# A helical minibinder on capreomycidine synthase

The starting design is a 67-residue minibinder that lays its third and fourth helices against a largely helical surface of capreomycidine synthase from Pseudoalteromonas. No experiment stands behind the structures or binding outcomes described here; both are computed predictions.

Target sequence: MELVLPDHIKFSQSLATPIDINLSDSCAQGVTLGELIELGGGKMPDIELGYNPIAGSEGLKAAIKAYHLPTTACVDLNQIVSFSGAQEAIFTTMAQLLDPQDEVVVCTPSYPSLATLPKQFGAIVNTVALREEDNWQVDIERLKNAVTTKTKLIIVNAPHNPTGAGLTDNEVGQIQQLAEQCGAYILSDEVSAQSHGDDRAAGGRFSAYPRSITLGVLSKSMGLPGIRVGWAICGSKALADALLAGKSYLSICGSKVDDLLATTALLHSETILAHNAKIIANNVQLMREFVSLYSQKVTWVEPRGGVLSLLKINSVRDSEKWSRQFAETSNTLLLPAKLFLLESECHFRLGTGKRNFAAGLARLETYL

Starting binder sequence: GKTYADYFTDDEVQEILEVYGKQMGLEVEDVEADKNFQQLGRVLLVLIEDAKYTGEKVVQFVRDQFN

The predicted pose of the binder on its target:
């Protein structure tokens, strides 16, 4: 196994010019540490900084359940494992589930870890390309055709990075039936859930399937990527125990400080999410107006959820060159979608989660 | 369905409201209408049902989070 930096990180690090607006940011706005402490009553508890439970504190896991899942979900706390971000959960899942020559099904474009990391464990990745003319919606028939008797893992992501697409209840049911028929695990990446407000009814829709792993995180919808807390909600205790064992060799346990801060944030999630959702709604409206004005130059499928979407700029023939020149001219980052495994030189990943979006969009307008 | 309050005596519920209200600057009679408290109530219910927290342990959890 030889891991290299993801292409989108390498691209960002290669820019010679300082960036002060990231139009590709995958996070909602969030709050500062001081603001978070004020939401929690203005003072941090005086706690001992010993080791934390490997899976996370009971308070954190209870807050995760209440945040992510509907009250009707039949998930015990021993089916939940916290991690140092969703990235550690992804790595641990791949390490614990994948043997050489196992097959993994994933849609493209994709968050790179989901599509590239399985290869590092010797798995064969079968991709299903999403299409702009389908509004980036999953094609269940093409997904069925990609599954084989060797399929170990079907990876789904909704709200989708980078397209903003969702999954309907019917599509969720069809994907679960497909996994059941071949004995595959499902990894459901839900890190951008609730970006547009309370969506717990859509949370963990695979969680009753014993071979399911549902991912969440503070980074995206809550806008708190600096609190290194993500989680896996497993369809069975046995699966959670396997992930817990894998985590124990990576990090022993999570940070006790981050566990406390994450618990505080989740206890105030309605306040934080409402604030973030207002910013996102305003930015989406600005984007609708921009696309209407420039309809001959750009194409945009409005996101169904999350803060991410794809912008097509019709005239672009070399997206990396274009992005580098835009960054050099305008101190603004707009990442090529090809860095997220889309075969295109004219699509870019757009983030609508931040207060500075309007300023970034004005720079884009001038540069078009 | 049940709420966290259904599992406890009136005195235990009152203590939870008082601890939260003191920390958050709310009068006790205003606590149950507070949306952040309602979120806490859902978390307390999970701790009670899934982790078998007693009233004493619930009060300590609230103290630890809000003191």
């Amino acid at each position: 196994m030889e891991l290299v930096l993801p292409d989108h990180i390498k691209f960002s690090q290669s820019l010679a010019t300082p960036i002060d607006i990231n139009l590709s940011d995958s996070c909602a706005q969030g709050v500062t540490l001081g603001e978070l402490i004020e939401l929690g009553g203005g003072k941090m508890p005086d706690i001992e900084l010993g080791y934390n439970p490997i899976a996370g504190s009971e308070g954190l896991k209870a807050a995760i359940k209440a945040y992510h899942l509907p009250t009707t979900a039949c998930v015990d706390l021993n089916q939940i494992v916290s991690f140092s971000g969703a990235q550690e959960a992804i790595f641990t899942t791949m390490a614990q589930l994948l043997d050489p020559q196992d097959e993994v099904v994933v849609c493209t474009p994709s968050y790179p870890s989901l599509a590239t990391l399985p290869k590092q464990f010797g798995a064969i990745v079968n991709t299903v390309a999403l299409r702009e003319e389908d509004n980036w919606q999953v094609d269940i028939e093409r997904l069925k055709n990609a599954v084989t008797t060797k399929t170990k893992l079907i990876i789904v992501n909704a709200p989708h990075n980078p397209t903003g697409a969702g999954l309907t209840d019917n599509e969720v049911g069809q994907i679960q039936q497909l996994a059941e028929q071949c004995g595959a695990y499902i990894l459901s990446d839900e890190v951008s859930a609730q970006s547009h407000g309370d969506d717990r009814a859509a949370g963990g829709r695979f969680s009753a399937y014993p071979r399911s792993i549902t991912l969440g995180v503070l980074s995206k919808s809550m806008g708190l990527p600096g609190i290194r807390v993500g989680w896996a909600i497993c369809g069975s205790k046995a699966l959670a125990d396997a992930l817990l064992a894998g985590k124990s060799y990576l990090s022993i346990c999570g940070s006790k400080v981050d566990d406390l801060l994450a618990t505080t944030a989740l206890l105030h999630s309605e306040t934080i999410l409402a604030h973030n959702a207002k910013i996102i709604a305003n930015n989406v409206q600005l984007m609708r107006e921009f696309v209407s004005l420039y309809s001959q130059k750009v194409t945009w499928v409005e996101p169904r959820g999350g803060v991410l979407s794809l912008l097509k700029i019709n005239s672009v023939r070399d997206s990396e060159k274009w992005s580098r020149q835009f960054a050099e001219t305008s101190n603004t980052l707009l990442l090529p979608a090809k860095l997220f495994l889309l075969e295109s030189e004219c699509h870019f990943r757009l983030g609508t989660g931040k207060r500075n979006f309007a300023a970034g969009l004005a720079r884009l307008e001038t540069y078009l | 369905g049940k709420t966290y309050a259904d599992y406890f005596t009136d005195d235990e519920v009152q203590e939870i409201l008082e601890v939260y209200g003191k920390q958050m600057g709310l009068e006790v009679e205003d606590v149950e209408a507070d949306k952040n408290f309602q979120q806490l109530g859902r978390v307390l219910l999970v701790l009670i049902e899934d982790a078998k927290y007693t009233g004493e342990k619930v009060v300590q959890f609230v103290r630890d989070q809000f003191n």

On the binder's third helix, Val43, Val46 and Leu47 gather around target Ala62. Toward one end of that helix, binder Asp50 pairs with target Lys65, and toward the other, binder Asn36 hydrogen-bonds to target Thr271. The fourth helix places Phe61 against target Gly59, and Gln65 and Phe66 against target Leu267. Each design is compared with the reference, meaning the best design so far.

## Polar contacts around the hydrophobic centre

With D50L, the predicted affinity of the binder for the target falls sharply. Binder Asp50 forms a salt bridge with target Lys65 and rests against Leu77, although it lies near the like charge of target Asp76. The leucine design cannot be placed reliably on the target, so its contacts are unknown. The salt bridge plausibly matters more than relief from the repulsion, and the starting design remains the reference.

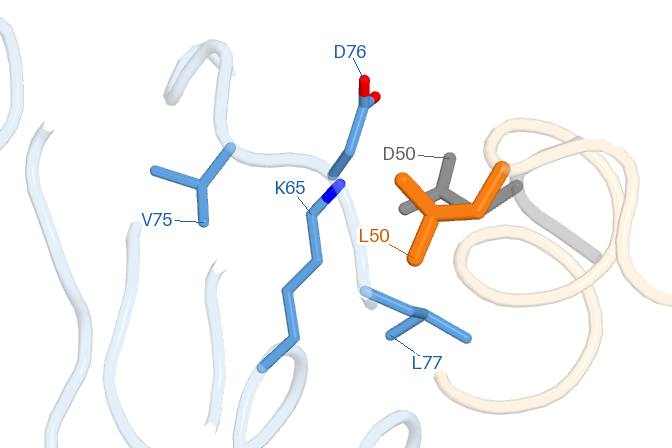
D50L laid onto the earlier pose, with the old side chain gray, the new one orange, and target Lys65, Asp76 and Leu77 blue. The close-ups each come from a single predicted structure, whose polar contacts are dashed; the description keeps to bonds found in a majority of the models.

The predicted effect of Q23R with Y53W on binding is favorable. On the binder's first helix, Gln23 hydrogen-bonds to the backbone of target Gly41. Arginine still lies against that glycine but engages target Glu38 through a backbone hydrogen bond and a salt bridge. In a binder loop, Trp53 keeps the tyrosine's hydrogen bond to target Glu58 and adds packing with its broader ring. Binder Phe61 also gains contact with target Thr263 and Leu267. The credit cannot be divided, and both changes enter the reference.

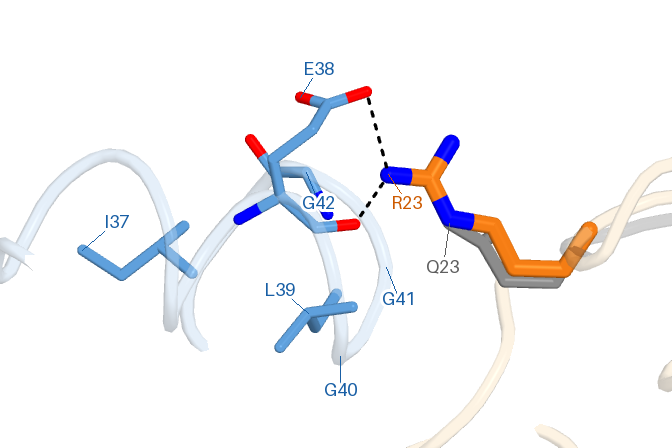
Q23R beside target Glu38, Gly40 and Gly41, with the old binder laid onto the new pose.

## The surface around target Ala62 and Leu267

Evaluated together, V46M and Q65H neither help nor hurt predicted binding. Binder Met46 keeps the valine's contacts with target Ala62 and Lys65 but trades Leu77 for Ala66. Binder His65, like the reference glutamine, hydrogen-bonds to target Thr264 and touches Leu267, and it also reaches Leu260, Thr263 and His268. The wider contact brings no net gain, and neither change is kept.

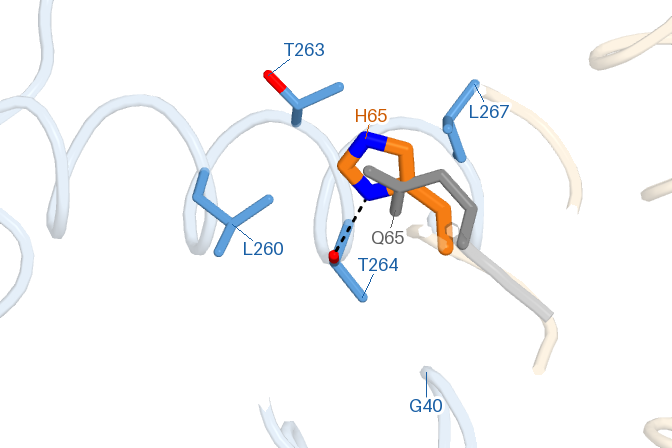
Q65H among target Leu260, Thr263, Thr264 and Leu267.

If the binder is given L40Y and Q65H, it is expected to bind far worse. Leu40, on the binder's third helix, only grazes target Leu267, whereas tyrosine rests against it. Binder His65 also touches Leu267 but here lacks the hydrogen bond to target Thr264. Since histidine is tolerated in the preceding design, the bulky tyrosine is the likelier cause, though it is not tested alone. The reference stands.

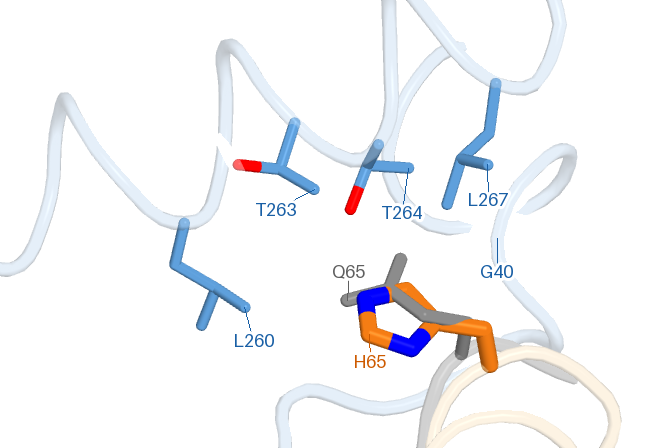
Q65H with target Thr264, Leu267 and their neighbours.

For L40I with L47F, the direction of predicted binding is steeply downward. Binder Ile40 makes fuller contact with target Leu267, while Phe47 keeps target Ala62 and shifts from Glu58 to Gly59. Farther away, binder Met24 and Lys35 lose their respective contacts with target His268 and Glu270. A branched residue at 40 or a large ring at 47 may alter how the helix sits, and both are set aside.

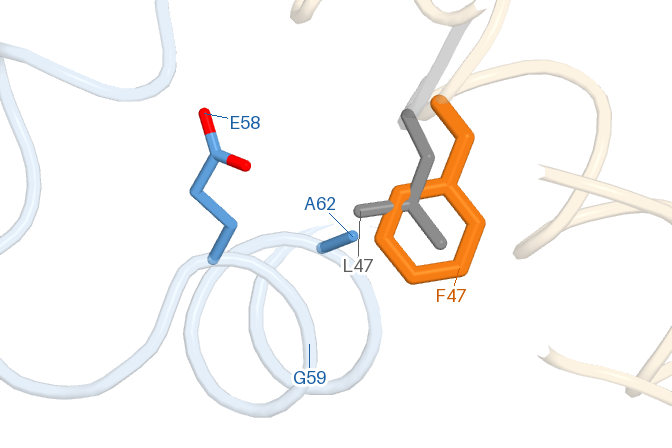
L47F against target Glu58, Gly59 and Ala62.

With D64W, the computed affinity stays about where it is. Asp64, on the binder's fourth helix, has no lasting contact with the target, and tryptophan merely brushes target Pro45. Binder Gln65 gains a backbone hydrogen bond to target Gly41, but the large ring apparently finds too little surface to cover. The change is not kept.

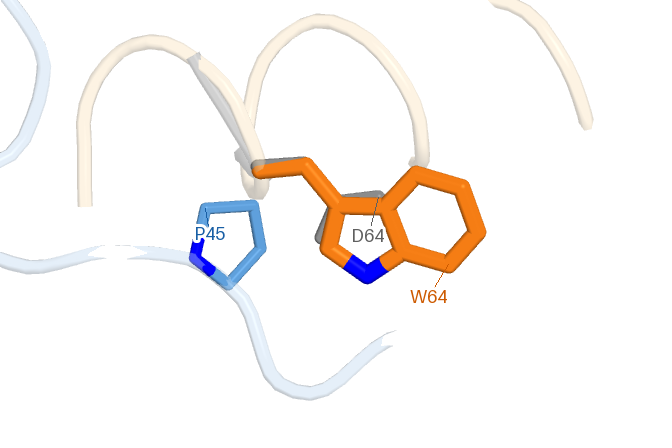
D64W near target Pro45.

The modelled effect of V43N on binding is detrimental. Binder Val43 fits among target Ala62, Ala63 and Leu267. Asparagine retains Leu267 and hydrogen-bonds to the Ala63 backbone, but gives up packing against both alanines. An amide is costly to strip of water, which probably makes it a poor match for this nonpolar patch. Valine stays.

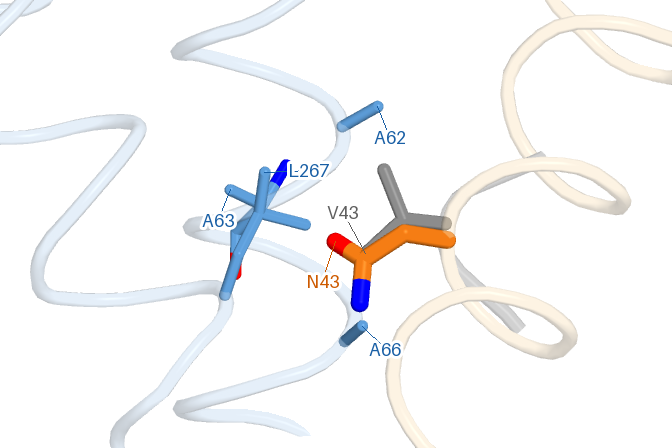
V43N among target Ala62, Ala63, Ala66 and Leu267.

When K57R and F61I are evaluated together, they hurt predicted binding. At binder position 57, lysine and arginine alike only skim target Glu58. The ring of binder Phe61 spans target Gly59, Thr263 and Leu267, whereas the shorter isoleucine holds no steady contact. Loss of that reach is the likelier explanation, and neither change is carried forward.

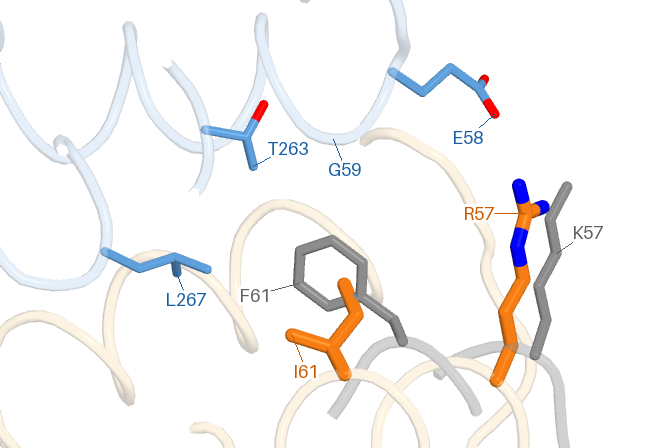
F61I and K57R with target Glu58, Gly59, Thr263 and Leu267.

Given V46I, the binder is expected to bind the target better. Binder Val46 touches target Ala62, Lys65 and Leu77, and isoleucine keeps them all while adding Ala66. The earlier methionine also reaches Ala66, but lets go of Leu77. A modest extension that preserves valine's branched shape seems to fill this site best. Ile46 joins the reference.

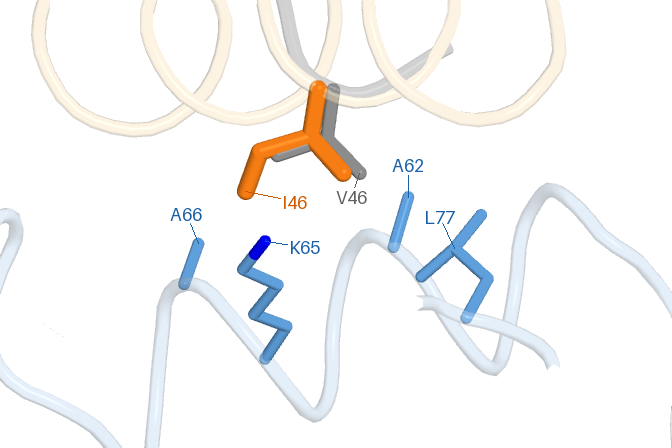
V46I among target Ala62, Lys65, Ala66 and Leu77.

## The flanks at target Asp76 and His268

For D50W with W53K, predicted binding moves downward. Binder Trp50 gives up the salt bridge to target Lys65, instead lying across Asp76, Leu77 and Asn78 and hydrogen-bonding to Glu58. Binder Lys53 pairs with target Asp76 in place of the tryptophan's contacts with Glu58. Meanwhile, binder Phe61 loses target Thr263 and Leu267, and binder Gln65 loses its bond to Thr264. The new contacts apparently fail to repay these losses, and the reference is unchanged.

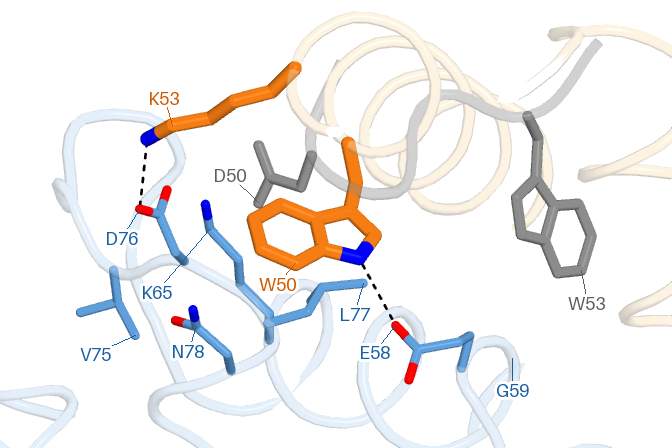
D50W and W53K with target Glu58, Lys65, Asp76, Leu77 and Asn78.

With L40I and F66H, the predicted affinity falls. Binder Ile40 again closes on target Leu267, and binder His66 replaces the phenylalanine's packing against target His268 with a hydrogen bond. The polar ring may be a poor exchange for a hydrophobic one, but both designs containing Ile40 fare badly, so either change could be responsible. Neither is kept.

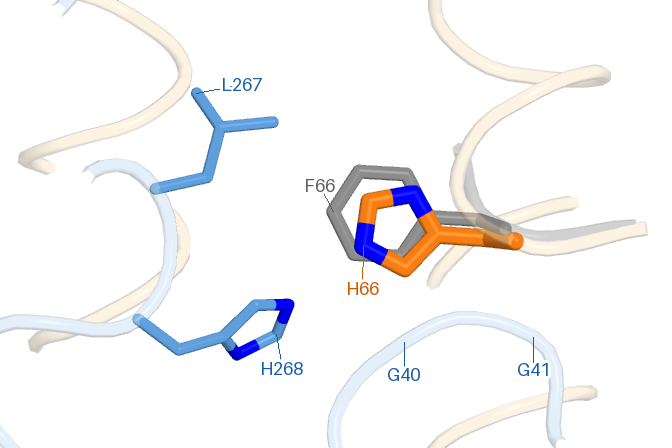
F66H near target Gly40, Gly41, Leu267 and His268.

## The third helix, from target Glu58 to Thr271

The computed effect of Q39R on binding is neutral. Binder Gln39 sits loosely beside target Ala66, Tyr67, Leu266, Leu267 and Ser269. Arginine hydrogen-bonds to Ser269 and the Ala66 backbone, leans on Leu267 and forms a salt bridge with target Glu270. It also approaches target Arg200, and that repulsion, with the cost of desolvating a charge, may cancel the gains. The reference keeps glutamine.

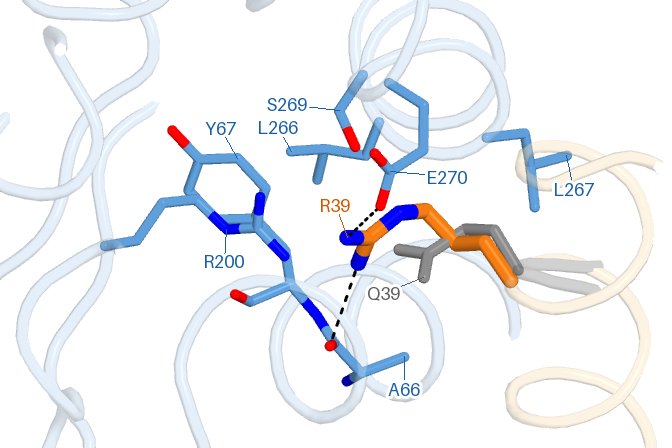
Q39R with target Ala66, Arg200, Leu267, Ser269 and Glu270.

Evaluated as a pair, M24L and L47V weaken predicted binding. On the binder's first helix, Met24 rests against target His268, while leucine only grazes target Leu39. Binder Leu47 lies against target Glu58 and Ala62, which valine scarcely reaches. Both replacements appear too short to hold the original contacts, and both are dropped.

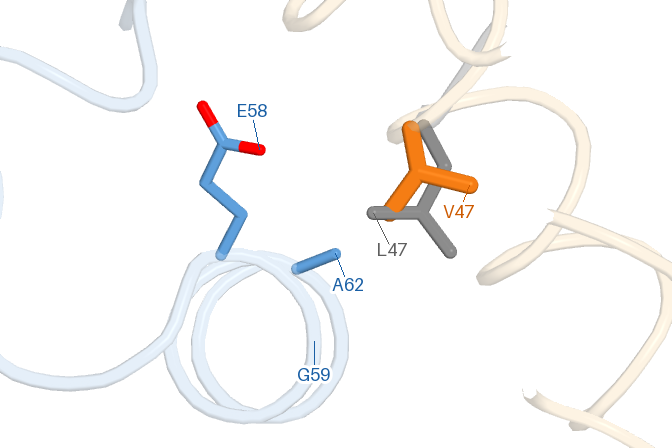
L47V opposite target Glu58, Gly59 and Ala62.

If the binder receives N36D and Q39F, it is predicted to bind better. Binder Asp36 keeps the asparagine's contacts with target His268 and Thr271, rests against Glu270, and hydrogen-bonds to the backbone of Glu270 and Thr271. A carboxylate is well suited to accepting bonds from backbone amides. Binder Phe39 turns the glutamine's loose approach into packing against target Ala66, Tyr67, Leu266 and Leu267, a largely hydrophobic group. Either change or both may supply the gain, and both enter the reference.

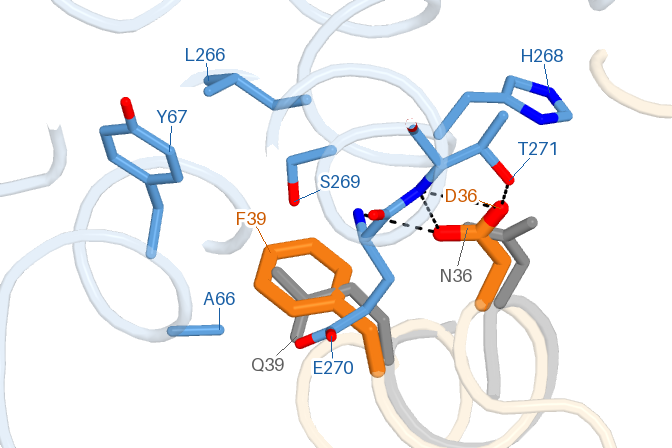
Q39F and N36D with target Ala66, Tyr67, Leu266, His268, Glu270 and Thr271.

For V43A with A51S, the predicted direction of binding is downward. Binder Ala43 retains only a faint touch where valine fits against target Ala62, Ala63 and Leu267. Binder Ser51 adds a hydrogen bond to target Glu58, which the original alanine hardly contacts. The changes are not separated, but together with V43N the result suggests that position 43 needs nonpolar bulk. The reference stands.

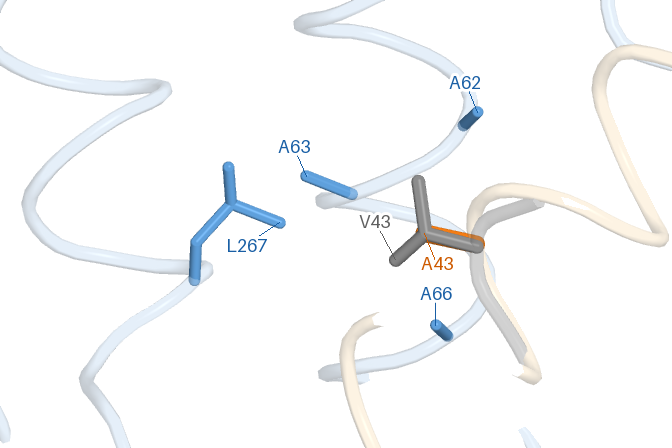
V43A among target Ala62, Ala63, Ala66 and Leu267.

## The fourth helix at target Thr264

With L47F and Q65R, the modelled affinity falls. Binder Phe47 again exchanges target Glu58 for Gly59 while keeping Ala62. Binder Arg65 touches target Thr263 but loses the glutamine's hydrogen bond to Thr264 and its contact with Leu267. Binder Arg23 also parts from target Glu38 and comes near the like charge of Lys43. The cost may therefore be spread across the interface, and neither change is kept.

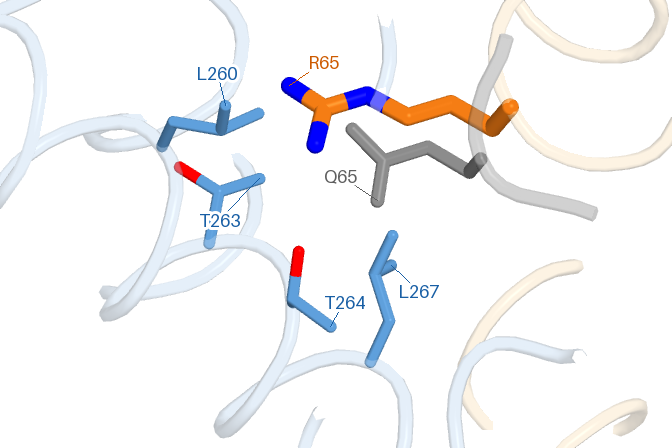
Q65R beside target Leu260, Thr263, Thr264 and Leu267.

The predicted effect of D50P with Q65K is strongly detrimental. In the reference, binder Asp50 pairs with target Lys65, and binder Gln65 bonds to target Thr264. No dependable bound arrangement emerges for this design, so there are no new contacts to interpret. Proline cannot form the salt bridge and may distort the third helix, while lysine would bring a charge near target Leu267. Both changes are discarded.

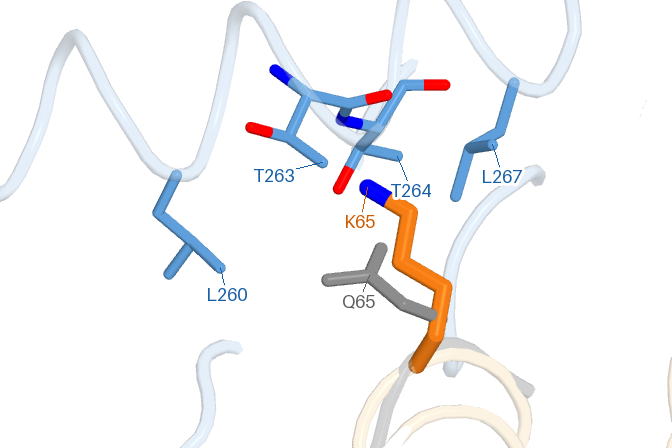
Q65K laid onto the earlier pose, beside target Leu260, Thr263, Thr264 and Leu267.

## The interface as a whole

The best design of the series carries Q23R, N36D, Q39F, V46I and Y53W. It is predicted to bind far better than the starting design, and its interface is modelled with confidence.

Final binder sequence: GKTYADYFTDDEVQEILEVYGKRMGLEVEDVEADKDFQFLGRVLLILIEDAKWTGEKVVQFVRDQFN

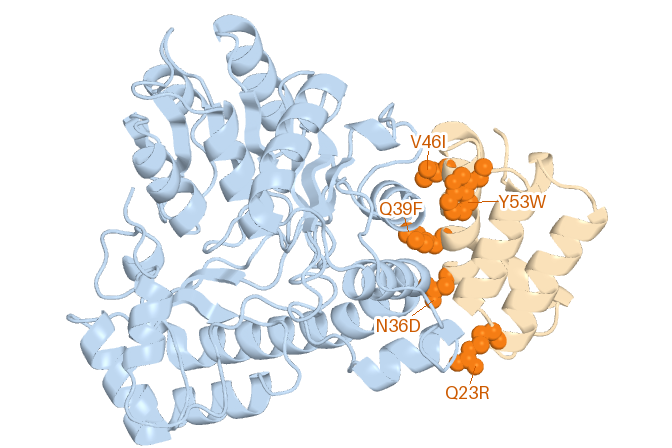
The final complex, with the target pale blue, the binder pale orange and side chains that differ from the start as orange spheres.

The predictions favor a binder with a closely fitted hydrophobic stripe of Phe39, Val43, Ile46 and Leu47, covering the target surface around Ala62, Ala66 and Leu267. Aromatic rings at binder positions 61 and 66 extend that cover, and binder Met24 reaches target His268. Around this centre, the favored polar pairings join binder Arg23 to target Glu38, Asp36 to the target backbone at Glu270 and Thr271, Asp50 to target Lys65, Trp53 to target Glu58, and Gln65 to target Thr264.

Single changes give the clearest guidance: the predictions favor valine over a polar amide at binder position 43, isoleucine over valine at 46, and aspartate over leucine at 50. With less certainty, paired changes argue against replacing binder Leu40, shrinking or enlarging Leu47, giving up the phenylalanines at 61 and 66, or putting a positive charge at 65. Added contacts alone promise little here, and the favored side chains are those that extend the interface while keeping its central packing and polar pairs in place.